How does a protein grip a surface that mixes flat aromatic rings and greasy side chains with polar groups? Burying the first two is usually rewarding, but a buried polar group needs a hydrogen-bonding partner. That is the problem a nanobody faces on this site of a CdiI C-terminal domain-containing protein from Actinomycetes. All structures and binding effects here are computed judgments of a modelled interface, not measurements.

Target: MDLSYWSIEEYERSWRDSLQVIFEGEERDSCLVASITDPEVSNFIFCWPLYRRGGDVIIQNSIIFLDELERGFNPLEPWSSVRPRLTVDEDGNSISEWRTSASAVRVFLGGC

Starting nanobody: QVQLQESGGGLVQAGGSLRLSCAASRSISSFPQMNWYRQPPGMQRELVATILMELLTLYADSVKGRFTISRDRARNTVYLQMNSLKPEDTGVYYCNAQEPNYRRPVMEEYWGQGTQVTVSS

Folding the sequences together gives this model.
Amino acid sequence: MDLSYWSIEEYERSWRDSLQVIFEGEERDSCLVASITDPEVSNFIFCWPLYRRGGDVIIQNSIIFLDELERGFNPLEPWSSVRPRLTVDEDGNSISEWRTSASAVRVFLGGC
Amino acid sequence: QVQLQESGGGLVQAGGSLRLSCAASRSISSFPQMNWYRQPPGMQRELVATILMELLTLYADSVKGRFTISRDRARNTVYLQMNSLKPEDTGVYYCNAQEPNYRRPVMEEYWGQGTQVTVSS
């Protein structure tokens, strides 16, 4: 991850906020910012989208392209830029996913 | 440009334990995500465990409660502690690391060569 724009503490605060979002409903989407640089000099943000589906949390790797966002990127609410879950990319290849439980995420948040 | 070397595999009886290590040629602080995969005999490679920065750990359902992924920045190493091993845990275990590349907007992947784990009944 890049530390030229966010400190480690800013990443950790952002991750806690993003993880809490998935508990606002059983079909909530969020994302964890994996690496961010100054938006004035970079067009990319690397993230882990989180898709809550009932008791499951599905995780992908993704890239947010800032020039594709209608309203710009809000670093306080990165989940506002997450795209709907896709399981197949535009070339027809399967998108890699990880799956965990919402209860496992809740235990992690409680232990922080 | 990154080398990953797994170690700690071997033959163990069911119910036993093993600790796998993955040593990296660069600081593991550069990799926001590191993973363990396994390939059972005659099967596809499958994700076993993931660690995001040392904060979030994720496990396949088949290994939850038995396996623990961890990082040691001082030793530049990621571990997989495997307890209560079963014959179905047999396979080649691979270390995987992911790094953002801002010049080419991709998530770079690096793989180790693998270490064999064999669990006998």
């Amino acid at each position: 991850m890049d530390l030229s724009y966010w400190s480690i503490e800013e990443y950790e605060r952002s991750w806690r906020d993003s993880l809490q979002v998935i508990f606002e409903g059983e079909e909530r989407d969020s994302c964890l910012v994996a690496s961010i640089t100054d938006p004035e000099v970079s067009n990319f943000i690397f993230c882990w989208p989180l898709y809550r589906r009932g008791g499951d949390v599905i995780i992908q790797n993704s890239i947010i392209f800032l020039d594709e966002l209608e309203r710009g990127f809000n670093p306080l609410e990165p989940w506002s830029s997450v795209r709907p879950r896709l399981t197949v990319d535009e070339d027809g290849n399967s998108i890699s996913e990880w799956r965990t439980s919402a209860s496992a995420v809740r235990v992690f948040l409680g232990g922080c | 440009q990154v080398q990953l070397q797994e170690s700690g595999g071997g033959l163990v009886q069911a119910g036993g334990s093993l600790r796998l290590s993955c040593a990296a040629s660069r600081s593991i602080s550069s990799f926001p995500q590191m993973n363990w995969y396994r390939q059972p005999p005659g099967m596809q490679r499958e994700l076993v465990a993931t660690i995001l920065m040392e904060l979030l750990t994720l496990y396949a359902d088949s290994v939850k409660g038995r396996f623990t992924i961890s990082r040691d920045r001082a030793r530049n190493t990621v571990y997989l502690q495997m307890n209560s091993l079963k014959p179905e845990d047999t396979g080649v275990y691979y270390c995987n690391a992911q790094e953002p590349n801002y010049r080419r907007p991709v998530m770079e992947e690096y793989w180790g060569q693998g270490t064999q784990v064999t669990v006998s009944s």

Residues are numbered sequentially along each chain, not by an antibody scheme. Every mutation is in the nanobody, and each mutant is built on and compared with the best design so far, the incumbent.

Problem: What does P100I do in CDR3?

Solution: Computed binding goes down. The binder's Pro100 rests against target Ser35 and Phe46, while the mutant has no reliable pose. Proline's ring may help shape the loop in a way isoleucine cannot.

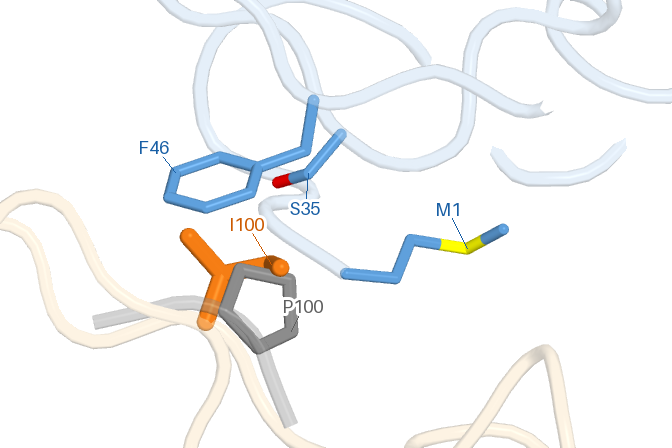
P100I near target Met1, Ser35 and Phe46, with the old side chain gray, the new one orange and target residues blue. Here and below, any dashes link polar atoms that lie close in one sampled model; the discussion ignores those that don't recur across predictions.

Problem: How do L52N, Y59N and Y102W fare together?

Solution: They are predicted to be very harmful. In the incumbent, Leu52 in CDR2 lies on target Trp48, Tyr59 grazes target Arg99, and Tyr102 in CDR3 hydrogen-bonds to target Ser35 and the Ile36 backbone. The mutant's placement is too uncertain to separate the effects.

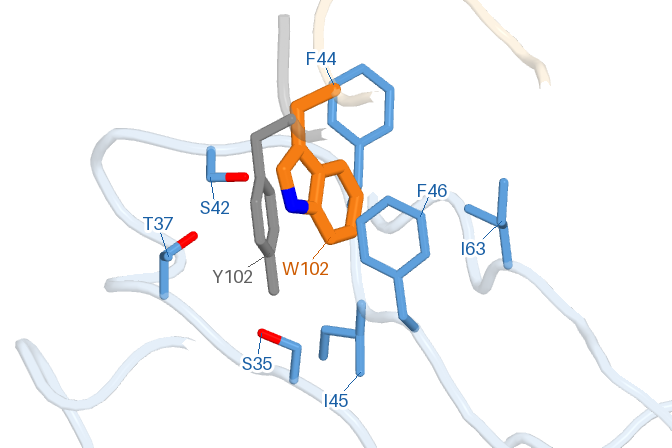
Y102W laid onto the earlier pose, near target Ser35, Thr37, Phe44 and Phe46.

Problem: What about Q33M, M53F and M107W, one in each CDR?

Solution: Computed binding goes up sharply, giving a new incumbent. Met33 trades glutamine's hydrogen bond to target Trp48 for packing on both Trp48 and Trp98. Phe53 keeps methionine's partners, target Met1 and Trp15. Where Met107 reached only target Phe46, tryptophan also covers Ala34, Trp48, Asn61 and Ile63 and hydrogen-bonds to the Ser62 backbone. Its broad ring plausibly suits this patch, though the three mutations share the credit.

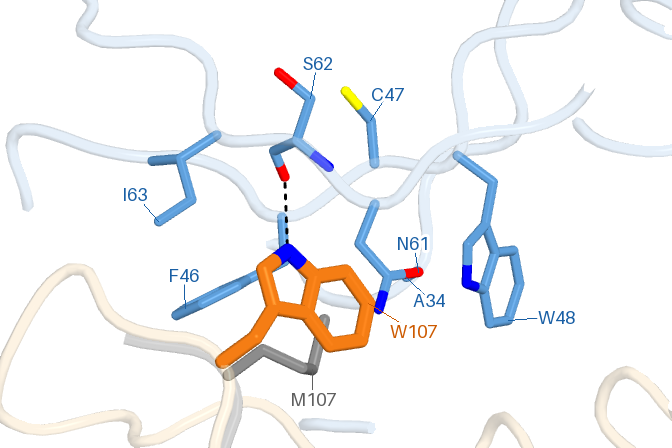
M107W among target Ala34, Phe46, Trp48, Asn61, Ser62 and Ile63.

Problem: What happens with L52G and Y102H?

Solution: Computed binding drops steeply, and no dependable pose emerges. Glycine removes the side chain that covered target Trp48. Histidine replaces a tyrosine that, in this incumbent, lies against target Met1 and Asp2. Either change could be responsible.

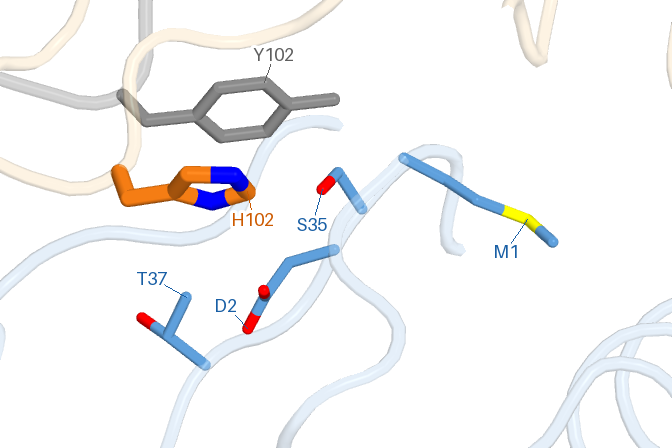
Y102H near target Met1, Asp2, Ser35 and Thr37.

Problem: Where do L52F and E54T lead in CDR2?

Solution: The pair is predicted to be helpful and is carried forward. Phe52 extends leucine's contact with target Trp48 to Ile59 and Trp98. Glu54 had no stable partner, whereas Thr54 hydrogen-bonds to target Glu12. A larger ring and one less negative charge near that glutamate may both contribute.

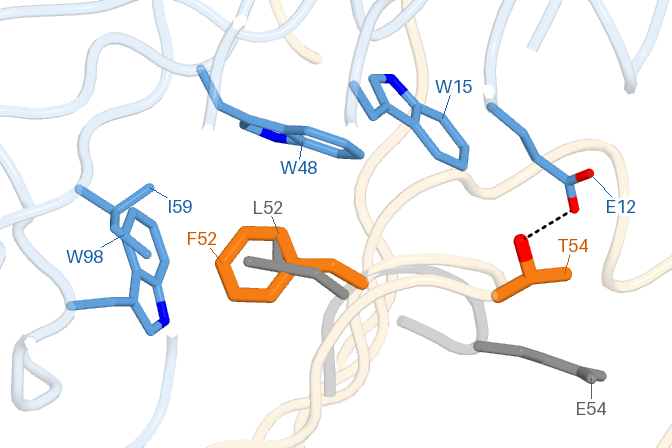
L52F and E54T with target Glu12, Trp15, Trp48, Ile59 and Trp98.

Problem: What is the effect of S30L, F52D and T54S?

Solution: A large fall in computed binding, with no trustworthy pose. Ser30 in CDR1 made a backbone hydrogen bond with target Met1, and Thr54 bonded to Glu12. Aspartate at 52 is the natural suspect, since it would put a charge among the target's Trp48, Ile59 and Trp98, but it is not tested alone.

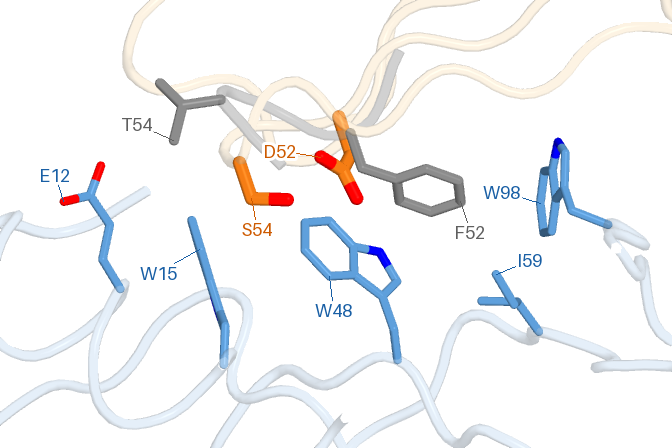
F52D and T54S laid onto the earlier pose, near target Glu12, Trp48, Ile59 and Trp98.

Problem: How does the interface respond to S29F, S30T and F53L?

Solution: Computed binding goes down a long way. Phe29 only brushes target Met1, as serine did, and Thr30 loses the backbone bond to it. Leu53 keeps target Trp15 but exchanges Met1 for Trp48. The binder's Tyr102 also loses its hydrogen bonds to target Ser35, suggesting a wider shift.

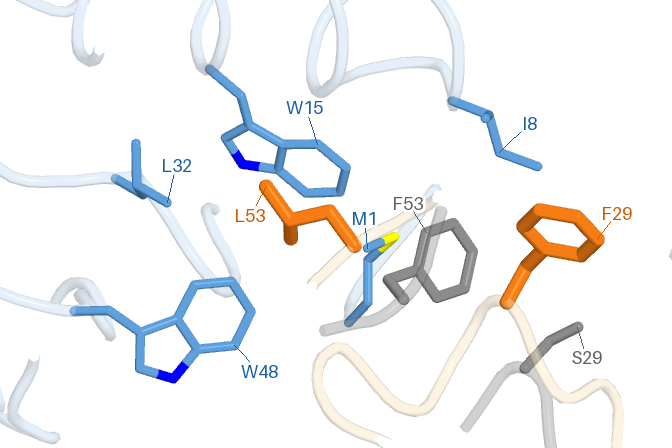
F53L and S29F near target Met1, Ile8, Trp15 and Trp48.

Problem: What does L55G do in CDR2?

Solution: Computed binding goes up, and this mutant becomes the incumbent. Leu55 lay against target Trp15 and Phe108, while glycine scarcely reaches Phe108. Yet the binder's Phe52 gains target Trp15, and Phe53 gains Tyr11 and Trp48. A smaller, more flexible residue probably lets the neighboring rings settle in.

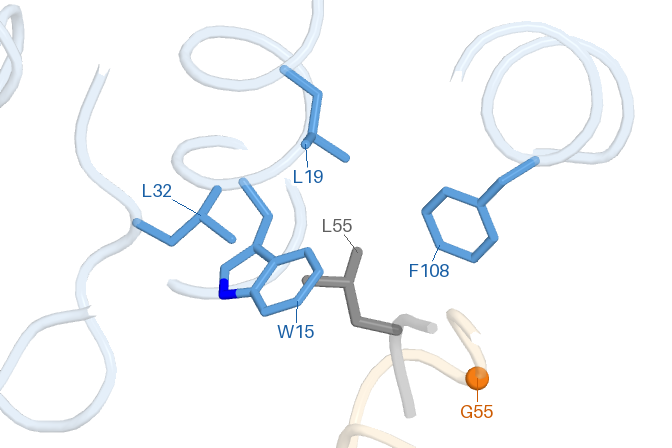
L55G near target Trp15, Leu19, Leu32 and Phe108.

Problem: What comes of M33E with Y102V?

Solution: The prediction is strongly harmful. Glu33 keeps methionine's contact with target Trp98 and hydrogen-bonds to Trp48 and Asn61, but those bonds may not repay burying a charge. Val102 gives up tyrosine's packing and backbone bond at target Asp2.

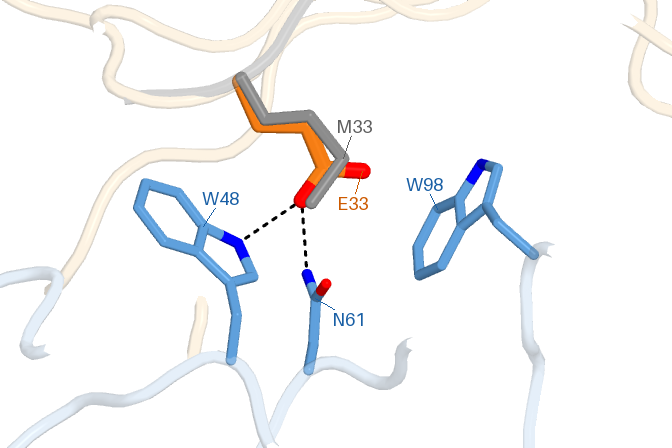
M33E with target Trp48, Asn61 and Trp98.

Problem: How do N35F, T50N and L58M play out?

Solution: Computed binding falls heavily. The binder's Asn35 and Thr50 both hydrogen-bonded to target Trp98. Phe35 merely leans on it, and Asn50 finds no lasting partner. Met58 keeps leucine's contacts with target Ile59 and Thr100 but loses Trp98. A looser hold on that tryptophan is the likely common cause.

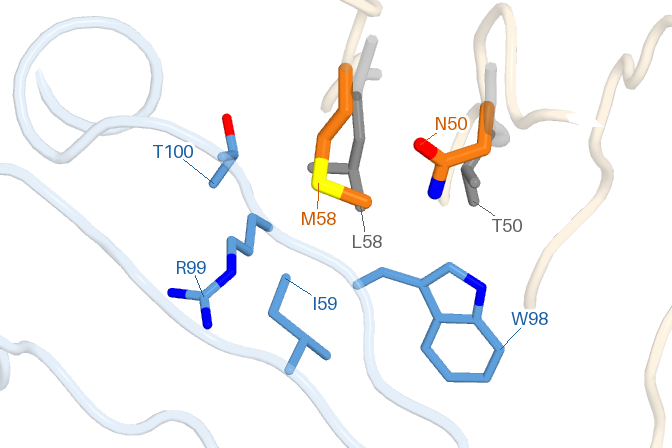
L58M and T50N near target Ile59, Trp98, Arg99 and Thr100.

Problem: What follows from L58I, P105D and W107F?

Solution: They are predicted to be harmless but no real gain, so the incumbent stays. Ile58 retains only target Thr100, and Asp105 in CDR3 only Phe44. Phe107 covers much of tryptophan's patch but lacks its bond to the target Ser62 backbone. The binder's Tyr102 regains the target Ser35 backbone, Thr37 and Phe44, perhaps offsetting the losses.

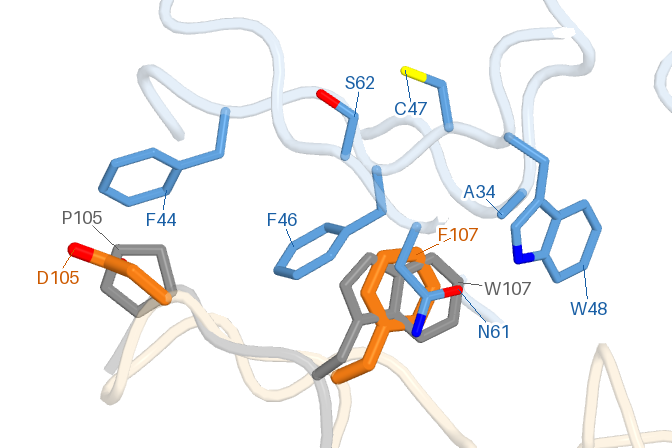
W107F and P105D near target Phe44, Phe46, Trp48 and Asn61.

Problem: And W107F alongside L58A and Y59T?

Solution: Here computed binding goes far down. Ala58 keeps only target Thr100, and Thr59 skims Arg99 as tyrosine did. Phe107 now holds just target Phe46 and Asn61, while the binder's Phe53 loses Tyr11 and Trp48. The smaller ring at 107 apparently depends on the mutations around it.

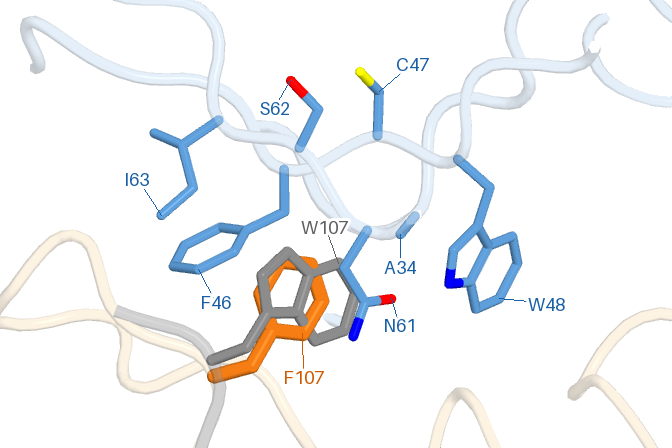
W107F near target Ala34, Phe46, Trp48, Asn61 and Ile63.

Problem: What do Y59L in CDR2 and N101L in CDR3 bring?

Solution: A predicted effect that is severely harmful. Both positions hardly meet the target before or after, so their own contacts do not explain it. The binder's Asn35 and Thr50 lose their bonds to target Trp98, hinting at an indirect effect.

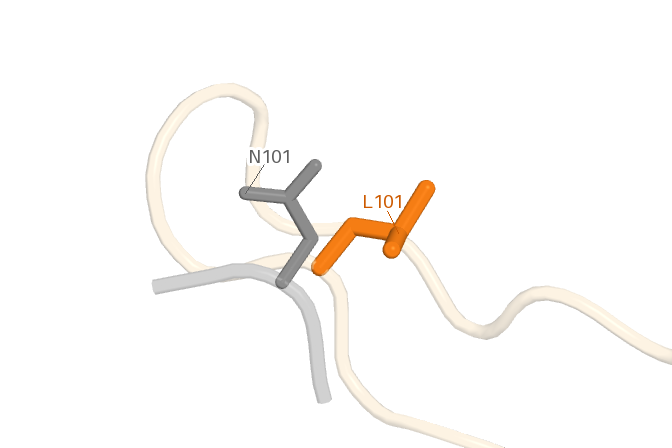
N101L, with no target residue close enough to draw.

Problem: How do P32A, L58I and P105A compare with the incumbent?

Solution: Computed binding rises, and all three are kept. Ala32 in CDR1 stays on target Trp48. Ile58 narrows to target Thr100, and Ala105 keeps Phe44 while releasing Ile63 and Phe65. The binder's Tyr102 gains the target Ser35 backbone, Thr37 and Phe44, as it did in the mutant containing P105D. Replacing Pro105 may free CDR3, though that change is never isolated.

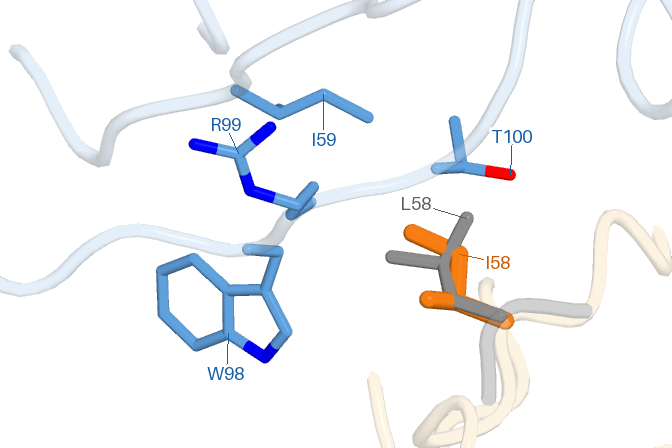
L58I near target Ile59, Trp98, Arg99 and Thr100.

Problem: What about F53I, V106M and W107V?

Solution: Computed binding plunges. Ile53 loses phenylalanine's contacts with target Ile8, Tyr11 and Ala34, Val107 keeps only Phe46, and position 106 stays peripheral. These branched side chains seem too small to replace the rings.

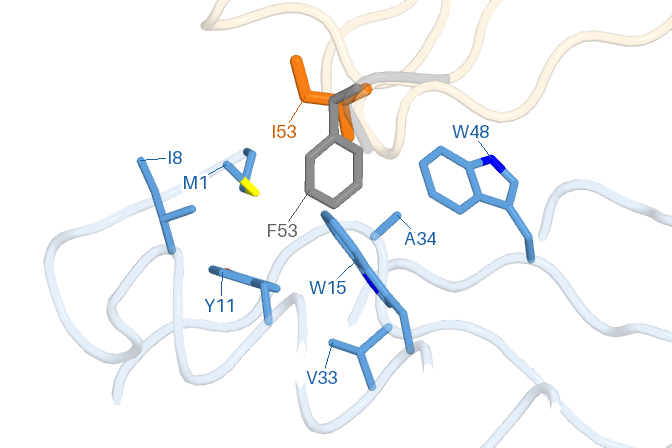
F53I among target Met1, Ile8, Tyr11, Trp15, Ala34 and Trp48.

Problem: What results from T54P, L56M and P100G?

Solution: The set is predicted to be harmful. Pro54 adds target Trp48 to threonine's Trp15 contact, but Met56 loses Trp15, keeping Phe108. Gly100 gives up target Ser35 and most of its contact with Phe46. As with P100I, losing the proline may unsettle CDR3.

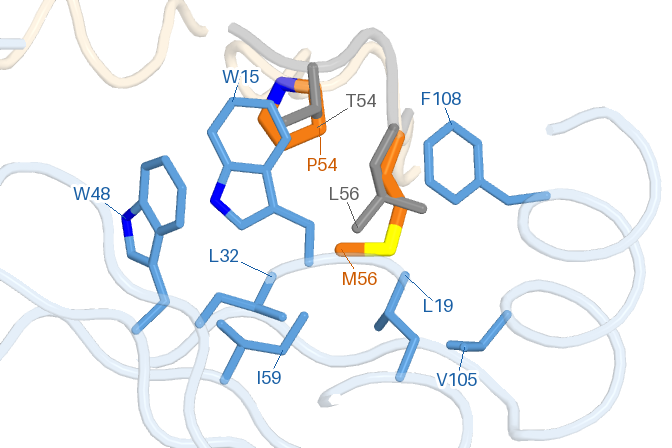
L56M and T54P near target Trp15, Trp48 and Phe108.

Problem: What does S29T do in CDR1?

Solution: Computed binding is essentially unchanged, and the incumbent remains. Both side chains only graze target Met1, so the extra methyl group probably has little to do.

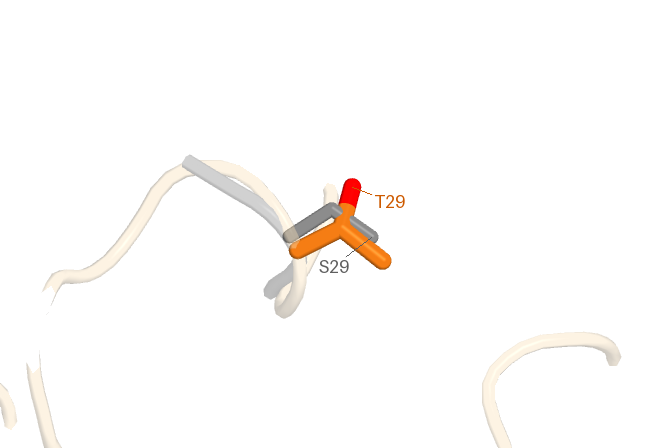
S29T, with no target residue close enough to draw.

Problem: How do S30L, F31I and I58S fare?

Solution: Computed binding goes down greatly. Leu30 swaps the backbone bond to target Met1 for packing. Ile31 engages target Met1, Trp15, Ala34 and Trp48, where phenylalanine was marginal, and Ser58 adds a bond to the Arg99 backbone. However, the binder's Ala32 leaves target Trp48 and Thr50 leaves Trp98, so the new contacts may come from a less favorable seating.

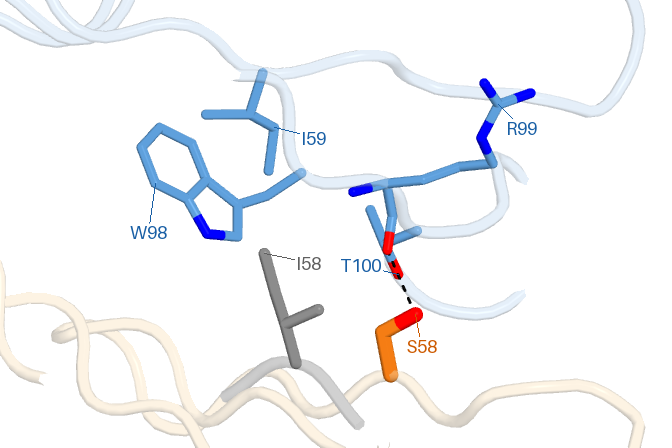
I58S near target Ile59, Trp98, Arg99 and Thr100.

The best design overall carries P32A, Q33M, L52F, M53F, E54T, L55G, L58I, P105A and M107W. Its modelled interface is confident, and its computed binding is far above that of the start.

Final nanobody: QVQLQESGGGLVQAGGSLRLSCAASRSISSFAMMNWYRQPPGMQRELVATIFFTGLTIYADSVKGRFTISRDRARNTVYLQMNSLKPEDTGVYYCNAQEPNYRRAVWEEYWGQGTQVTVSS

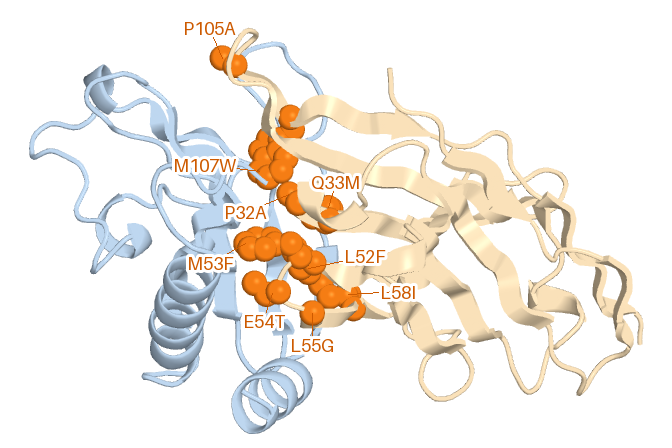
The final complex, with the target pale blue, the binder pale orange and the changed side chains as orange spheres.

The predictions favor a binder that covers the target's aromatic residues with rings of its own: Phe52 against Trp15, Trp48 and Ile59, Phe53 beside Tyr11 and Trp15, and Trp107 across Phe46, Trp48 and Ile63. They favor nonpolar Met33 against target Trp48 and Trp98, with small polar Asn35 and Thr50 hydrogen-bonding to Trp98. In the binder's loops, glycine at 55 seems to make room, while Pro100 and Tyr102 hold the region around target Ser35 and Phe46.

Mostly on the evidence of combined mutations, they disfavor charge at binder position 33, polar residues or glycine at 52, branched aliphatic replacements for the rings at 53 and 107, and replacing Pro100 or Tyr102. A new contact is worth little in these models if it costs the hold on target Trp48 or Trp98.